# Nanobody recognition of a hydrogenase maturation protease

The target, a hydrogenase maturation protease from Actinomycetota: MTGEVLVGGIGLPWLRDLDFGTKFIERVENLPWPEGVLLEDLSYAAHRVLHRLQEIVPSKVVLVGAMPRDVDPPGTVRRYRLDLTPPPPEEVHDRLSESVGGIIDLDHTLAVVRYWQALPVDTTVIEVEPEDRAFGLGFSDPVEQAVEEVLRLVREEVGVTGVPG

The starting nanobody, numbered sequentially along its chain: EVQLQESGGGLVQAGGSLRLSCAASGSISSDDFVGWYRQAPGKQREVVAVIYSNGITNYVDSVKGRFTISRDNAKNTVYLQMNSLKPEDTAVYYCNVKRMGRGSKDEWGKGTLVTVSS

Predicted starting complex, target first:
Amino acid sequence: MTGEVLVGGIGLPWLRDLDFGTKFIERVENLPWPEGVLLEDLSYAAHRVLHRLQEIVPSKVVLVGAMPRDVDPPGTVRRYRLDLTPPPPEEVHDRLSESVGGIIDLDHTLAVVRYWQALPVDTTVIEVEPEDRAFGLGFSDPVEQAVEEVLRLVREEVGVTGVPG
Amino acid sequence: EVQLQESGGGLVQAGGSLRLSCAASGSISSDDFVGWYRQAPGKQREVVAVIYSNGITNYVDSVKGRFTISRDNAKNTVYLQMNSLKPEDTAVYYCNVKRMGRGSKDEWGKGTLVTVSS
């Protein structure tokens, strides 16, 4: 379907805040969205995410997840336009090796899909700084509080063209 | 679609052992993630033990060293060996399969009750 916008969640199952992308999609997918917006849980191996992007061929992608950068307070929301410059082949090889072991996170997915040039020019990432990375379910308070801001940002990216927030 | 059915629950005294089984109606791929959850009365469901697709396991701290998750793909069955059981382990135990693929949803069993008496 030409012109579709893909909102993809990427999370690490069972690692509390690190599962933000998965649980965010679950929480918001049944809300009203503009026609042509697809919300999908992409929390699986990066090569399968690549194949999914090649099936949809979206005009815009918004990726949502938690990624520790360890420079901001927990719950901080970061939005950025993704630099599509392909990573060096040795970085992709390292990331693929980690992904074969079942590690699925935002950085691994981004490295693989950038290398294969599967993303549209209009690609945005929305990250949350995690607090609790322990084995378990549910978000820490700061990450829970970030959900509404992430939702607002996703809505801006997909449905509110040129309208100031 | 896979239907999951747990068995092996029951009443056991503290310090005892049980082995839970989870039979799947269809194939469980080696790429799928499998897990056991539990829910005590009046409490939220918590994850207990998981096996990732690469065979790595993880356990909630309260069961480490006592519980062992395993899978037998030829039998489409997931197991939870529970040793040194404590009254705090009393719960309904649910099997979970997380399918790897486009649009996948978790598959859940109907649960099996484990009661540990002091």

All structures and binding outcomes here are computed predictions, not laboratory measurements.

## Trial 1

The binder's CDR2 mutations V50Y and Y52V have a strongly negative predicted effect, so the starting design remains the template. In it, V50 rests against target W14 and F135, while Y52 lies on W14 and hydrogen-bonds to the target's P13 backbone. The mutant has no reliable placement from which to read new contacts.

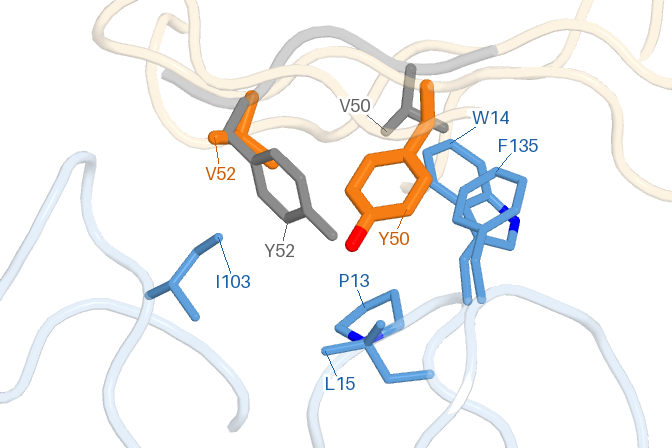
V50Y and Y52V, with old side chains gray, new ones orange, and target residues including P13, W14 and F135 blue. The close-ups each come from a single predicted structure, whose polar contacts are dashed; the discussion ignores those that don't recur across predictions.

## Trial 2

With Y59W in CDR2 and M100Q in CDR3, the design is superior by the score and becomes the template. Either residue at 59 only grazes target F135. Q100 keeps methionine's packing against target Y44 but lacks its backbone hydrogen bond to target R48. These contacts do not explain the gain.

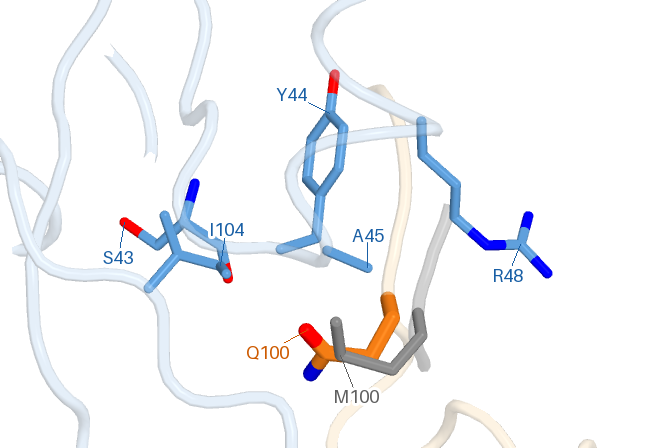
M100Q beside target Y44 and R48.

## Trial 3

Y52H and N58R, both in CDR2, are far inferior by the score and are discarded. They replace the tyrosine contacting target P13 and W14 and the asparagine lying against target F135. The resulting complex is too uncertain to interpret.

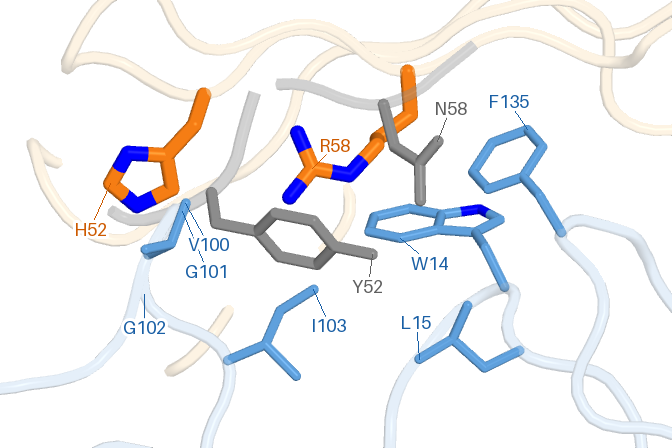
Y52H and N58R with target W14, I103 and F135.

## Trial 4

The predicted effect of N58F with the reversion W59Y is positive, and both enter the template. Whereas N58 meets only target F135, F58 also reaches target L15, and these nonpolar neighbours plausibly suit a phenyl ring better than an amide. Position 59 stays peripheral, though its contribution cannot be separated. Binder N54 loses contact with target V100.

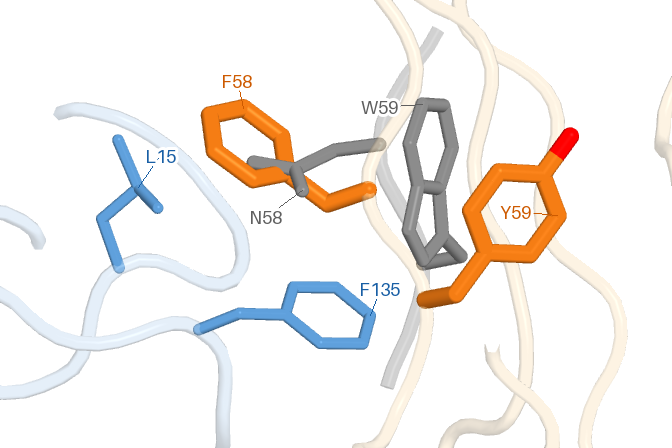
N58F and W59Y near target L15 and F135.

## Trial 5

G35A in CDR1, paired with Y59F, is about level by the score, and the template stands. Alanine's methyl group packs against target W14, which glycine hardly reaches, while F59 skims target F135 as tyrosine does. The added contact brings no evident benefit.

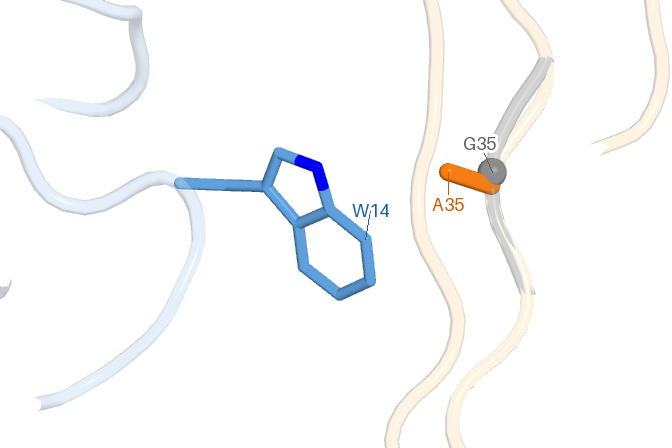
G35A next to target W14.

## Trial 6

V34R in CDR1 and F58I have a roughly neutral predicted effect and are not kept. Position 34 remains at the fringe of target W14. I58 holds target F135 but gives up L15, and the backbone bond from binder Q100 to target R48, present again in the template, disappears. An aliphatic side chain seems tolerable at 58.

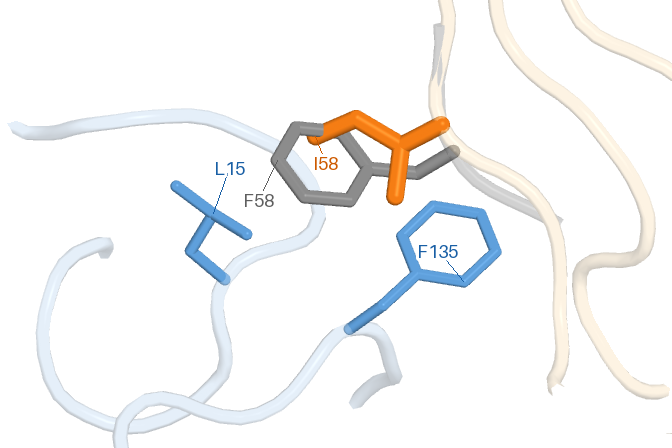
F58I with target L15 and F135.

## Trial 7

Combining G35N with the CDR3 mutation G101I gives a design far inferior by the score, leaving the template unchanged. N35 presses against target W14, while I101 loses glycine's faint contact with target Y44. Binder F33 and V47 also part from target P13 and L137, respectively. Crowding beside W14 may shift the interface, but neither mutation is tested alone.

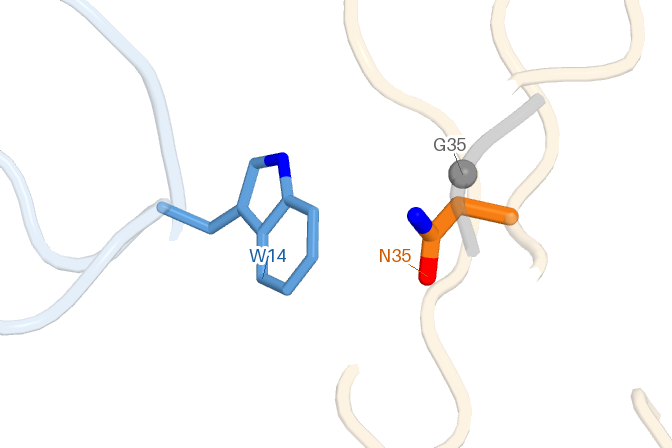
G35N beside target W14.

## Trial 8

For G35F with G101D, the predicted effect is strongly negative, and both are dropped. The template's glycines lightly brush target W14 and Y44, respectively; the mutant cannot be placed with confidence. Limited room at 35 would fit the alanine, asparagine and phenylalanine results, although position 101 could also be responsible.

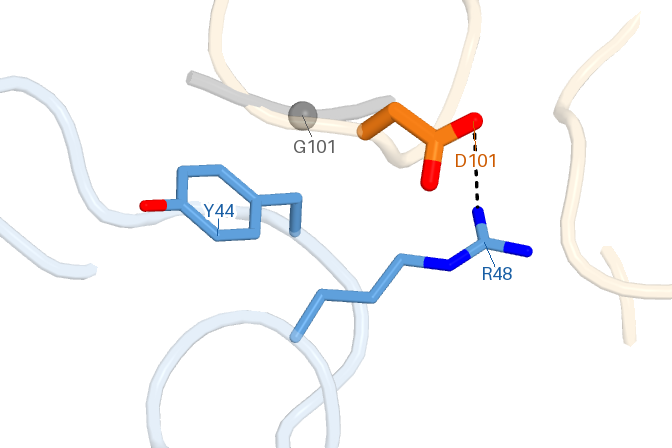
Binder G101D near target Y44 and R48.

## Trial 9

Y52I and Y59V are far inferior to the template by the score. Isoleucine contacts target G101 and I103 instead of W14, and has no hydroxyl to offer the target's P13 backbone. V59 stays marginal, and new packing between binder V60 and target F135 does not appear to compensate.

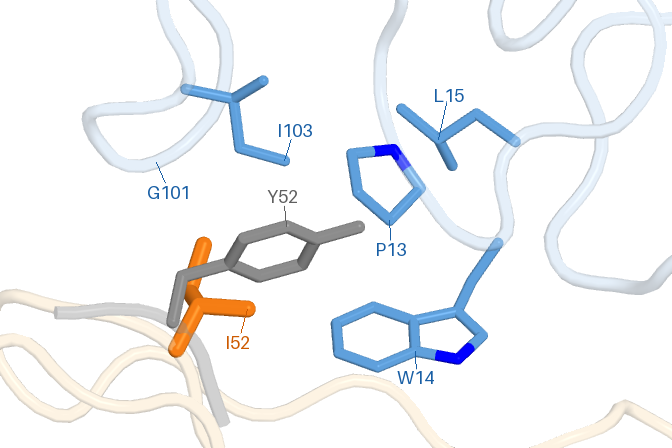
Y52I among target P13, W14, G101 and I103.

## Trial 10

A large negative predicted effect follows V50M and Y52L, so neither is retained. Both new side chains are hydrophobic, yet no dependable arrangement replaces the template's contacts with target P13, W14 and F135. Nonpolar character alone seems insufficient here.

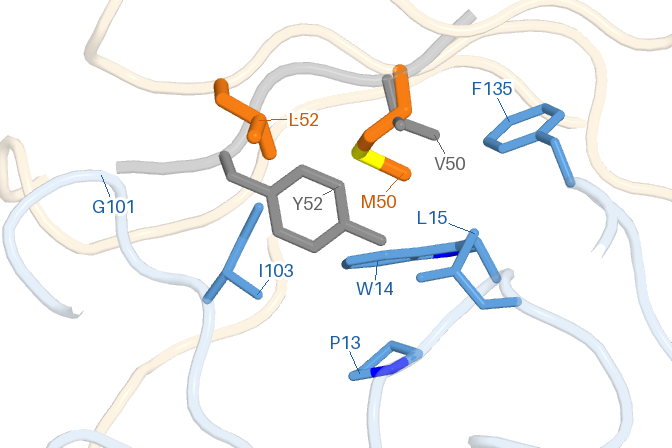
V50M and Y52L with target P13, W14 and F135.

## Trial 11

The pair Y52T and Y59F is far inferior by the score and is set aside. T52 exchanges target P13 and W14 for G101 and I103, while binder F33 gains target G102 and I103, and binder F58 gains I103. Because Y59F remains peripheral and appears harmless in trial 5, losing Y52 is the likely cause.

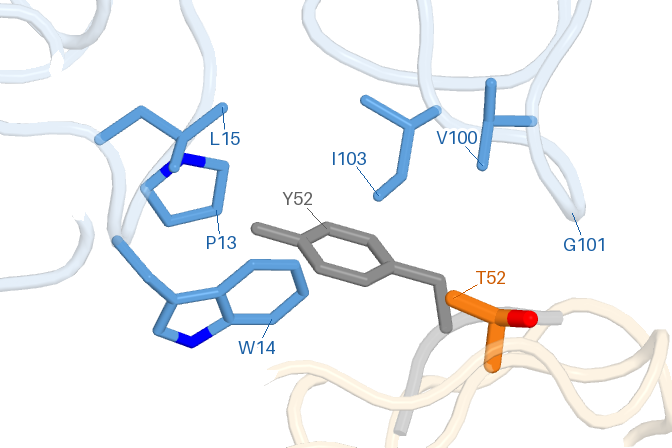
Y52T near target P13, W14, G101 and I103.

## Trial 12

D31E in CDR1 and G101N in CDR3 have a positive predicted effect and join the template. Glutamate, one methylene longer than aspartate, keeps the salt bridge to target R48 and adds a hydrogen bond to target H47. N101 hydrogen-bonds to R48, and binder R102 gains packing against target Y44. This richer polar network probably accounts for the improvement, though neither mutation can claim it alone.

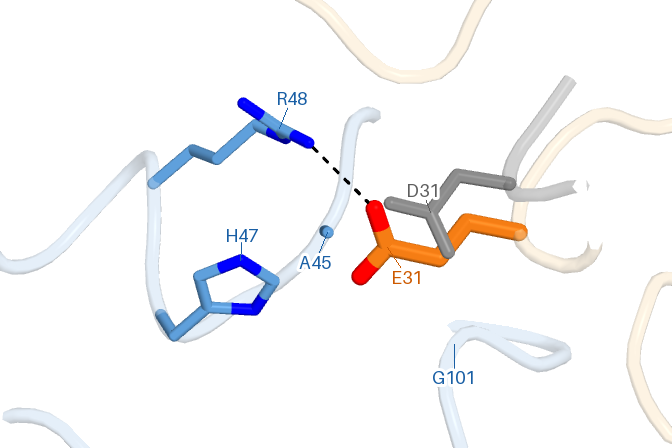
D31E beside target H47 and R48.

## Trial 13

By the score, Y52V with Y59R is far inferior to the new template. Valine contacts only target G101, forfeiting tyrosine's hydrogen bond and its packing across target P13, W14 and I103. R59 scarcely meets target F135, which points again to position 52.

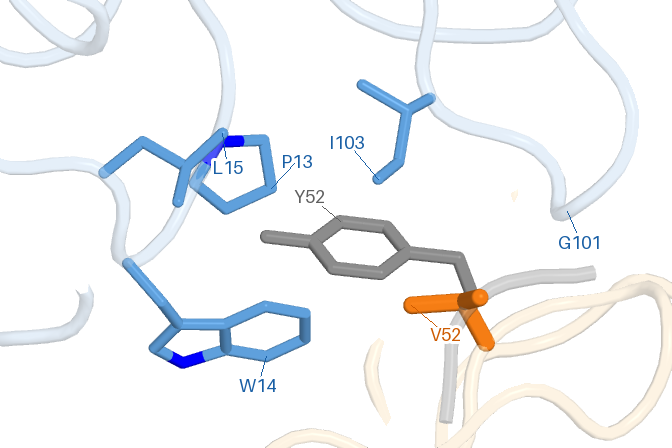
Y52V with target P13, W14, G101 and I103.

## Trial 14

The predicted effect of S53V in CDR2 with Q100E is strongly negative, and the template is retained. V53 loses serine's slight contact with target G102. E100 forms a salt bridge to target R48, but binder N101 loses its bond to that arginine, and binder K98 approaches the like-charged target K23. Despite new packing at target G102 and E40, the added acid may disturb more than it supplies; S53V could also be at fault.

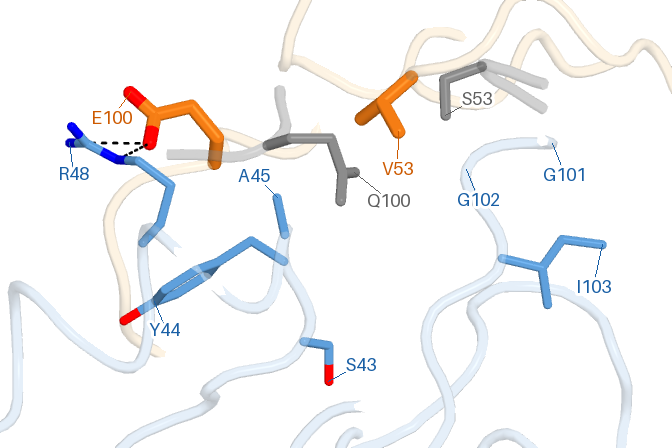
Q100E and S53V with target Y44, R48 and G102.

## Trial 15

F33Q in CDR1 and N54R in CDR2 are inferior by the score and go no further. Phenylalanine spans target P13, W14 and G102, whereas glutamine keeps only W14. R54 merely skirts target V100, and binder Y52 loses target I103. Thinner nonpolar packing is a plausible explanation.

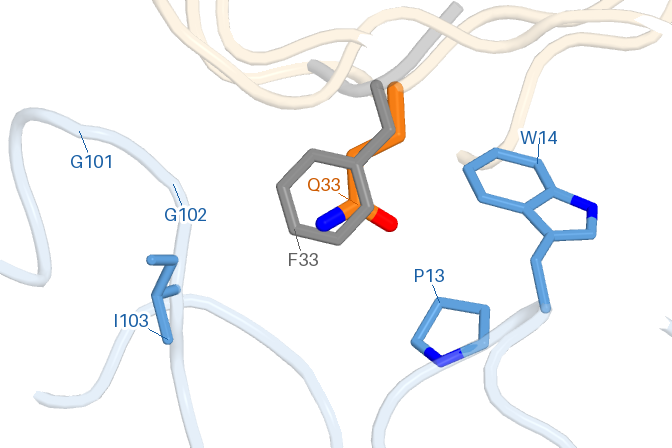
F33Q beside target P13, W14 and G102.

## Trial 16

Together, F33Y and Y52R have a strongly negative predicted effect and are not adopted. Of phenylalanine's partners, Y33 retains only target W14. R52 packs against target G102 and bonds to its backbone, abandoning P13, W14 and I103. A backbone bond elsewhere apparently cannot replace the original aromatic fit.

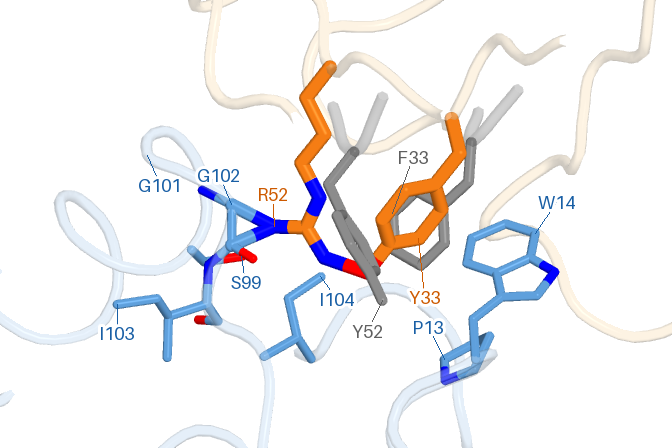
F33Y and Y52R among target P13, W14, G102 and I103.

## Trial 17

E31F with the reversion Q100M is far inferior by the score. F31 finds no stable partner, surrendering the bonds to target H47 and R48. M100 keeps the backbone bond to R48 and packs against target Y44, which binder R102 leaves. The missing acid at 31 is a likely contributor, though it is not isolated.

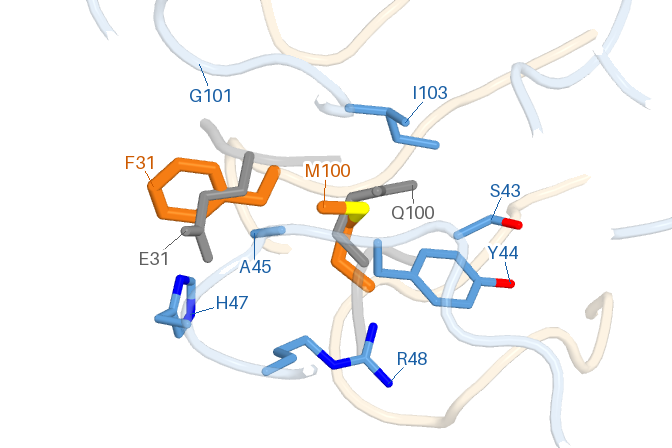
E31F and Q100M with target Y44, H47 and R48.

## The final design and what the target wants

The best design is the template from trial 12, far superior to the start by the score and with a confidently predicted interface. It carries D31E, N58F, M100Q and G101N.

Its sequence: EVQLQESGGGLVQAGGSLRLSCAASGSISSEDFVGWYRQAPGKQREVVAVIYSNGITFYVDSVKGRFTISRDNAKNTVYLQMNSLKPEDTAVYYCNVKRQNRGSKDEWGKGTLVTVSS

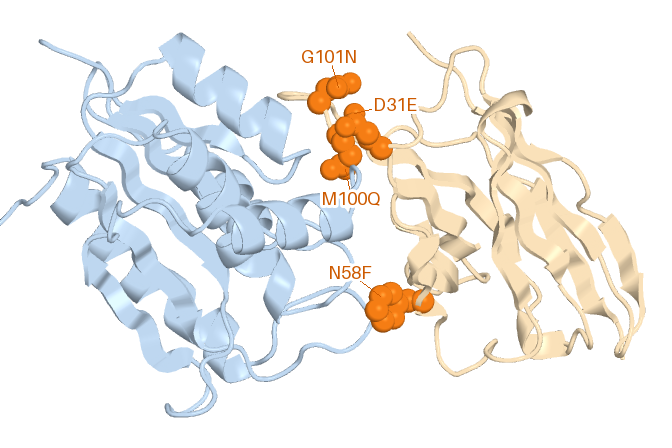
The final complex, with the target pale blue, the binder pale orange and side chains that differ from the start as orange spheres.

The predictions favor a closely fitted, largely nonpolar surface around target P13 and W14. Binder Y52 appears central, combining an aromatic ring with a hydrogen bond to the target backbone, and F33 and K98 pack alongside it. Framework Y37 hydrogen-bonds to W14, while binder V47 and V50 span target W14 and F135. Binder position 58 suits a hydrophobic residue against F135, either phenylalanine or, apparently, isoleucine.

Around target H47 and R48, the predictions favor polar partners: glutamate at binder position 31, glutamine at 100 and asparagine at 101.

They disfavor replacing binder Y52, since every design that does so fares far worse. More tentatively, because the mutations come in pairs, they argue against residues larger than alanine at 35, replacing F33, removing the acid at 31, and adding acids at 100 or 101.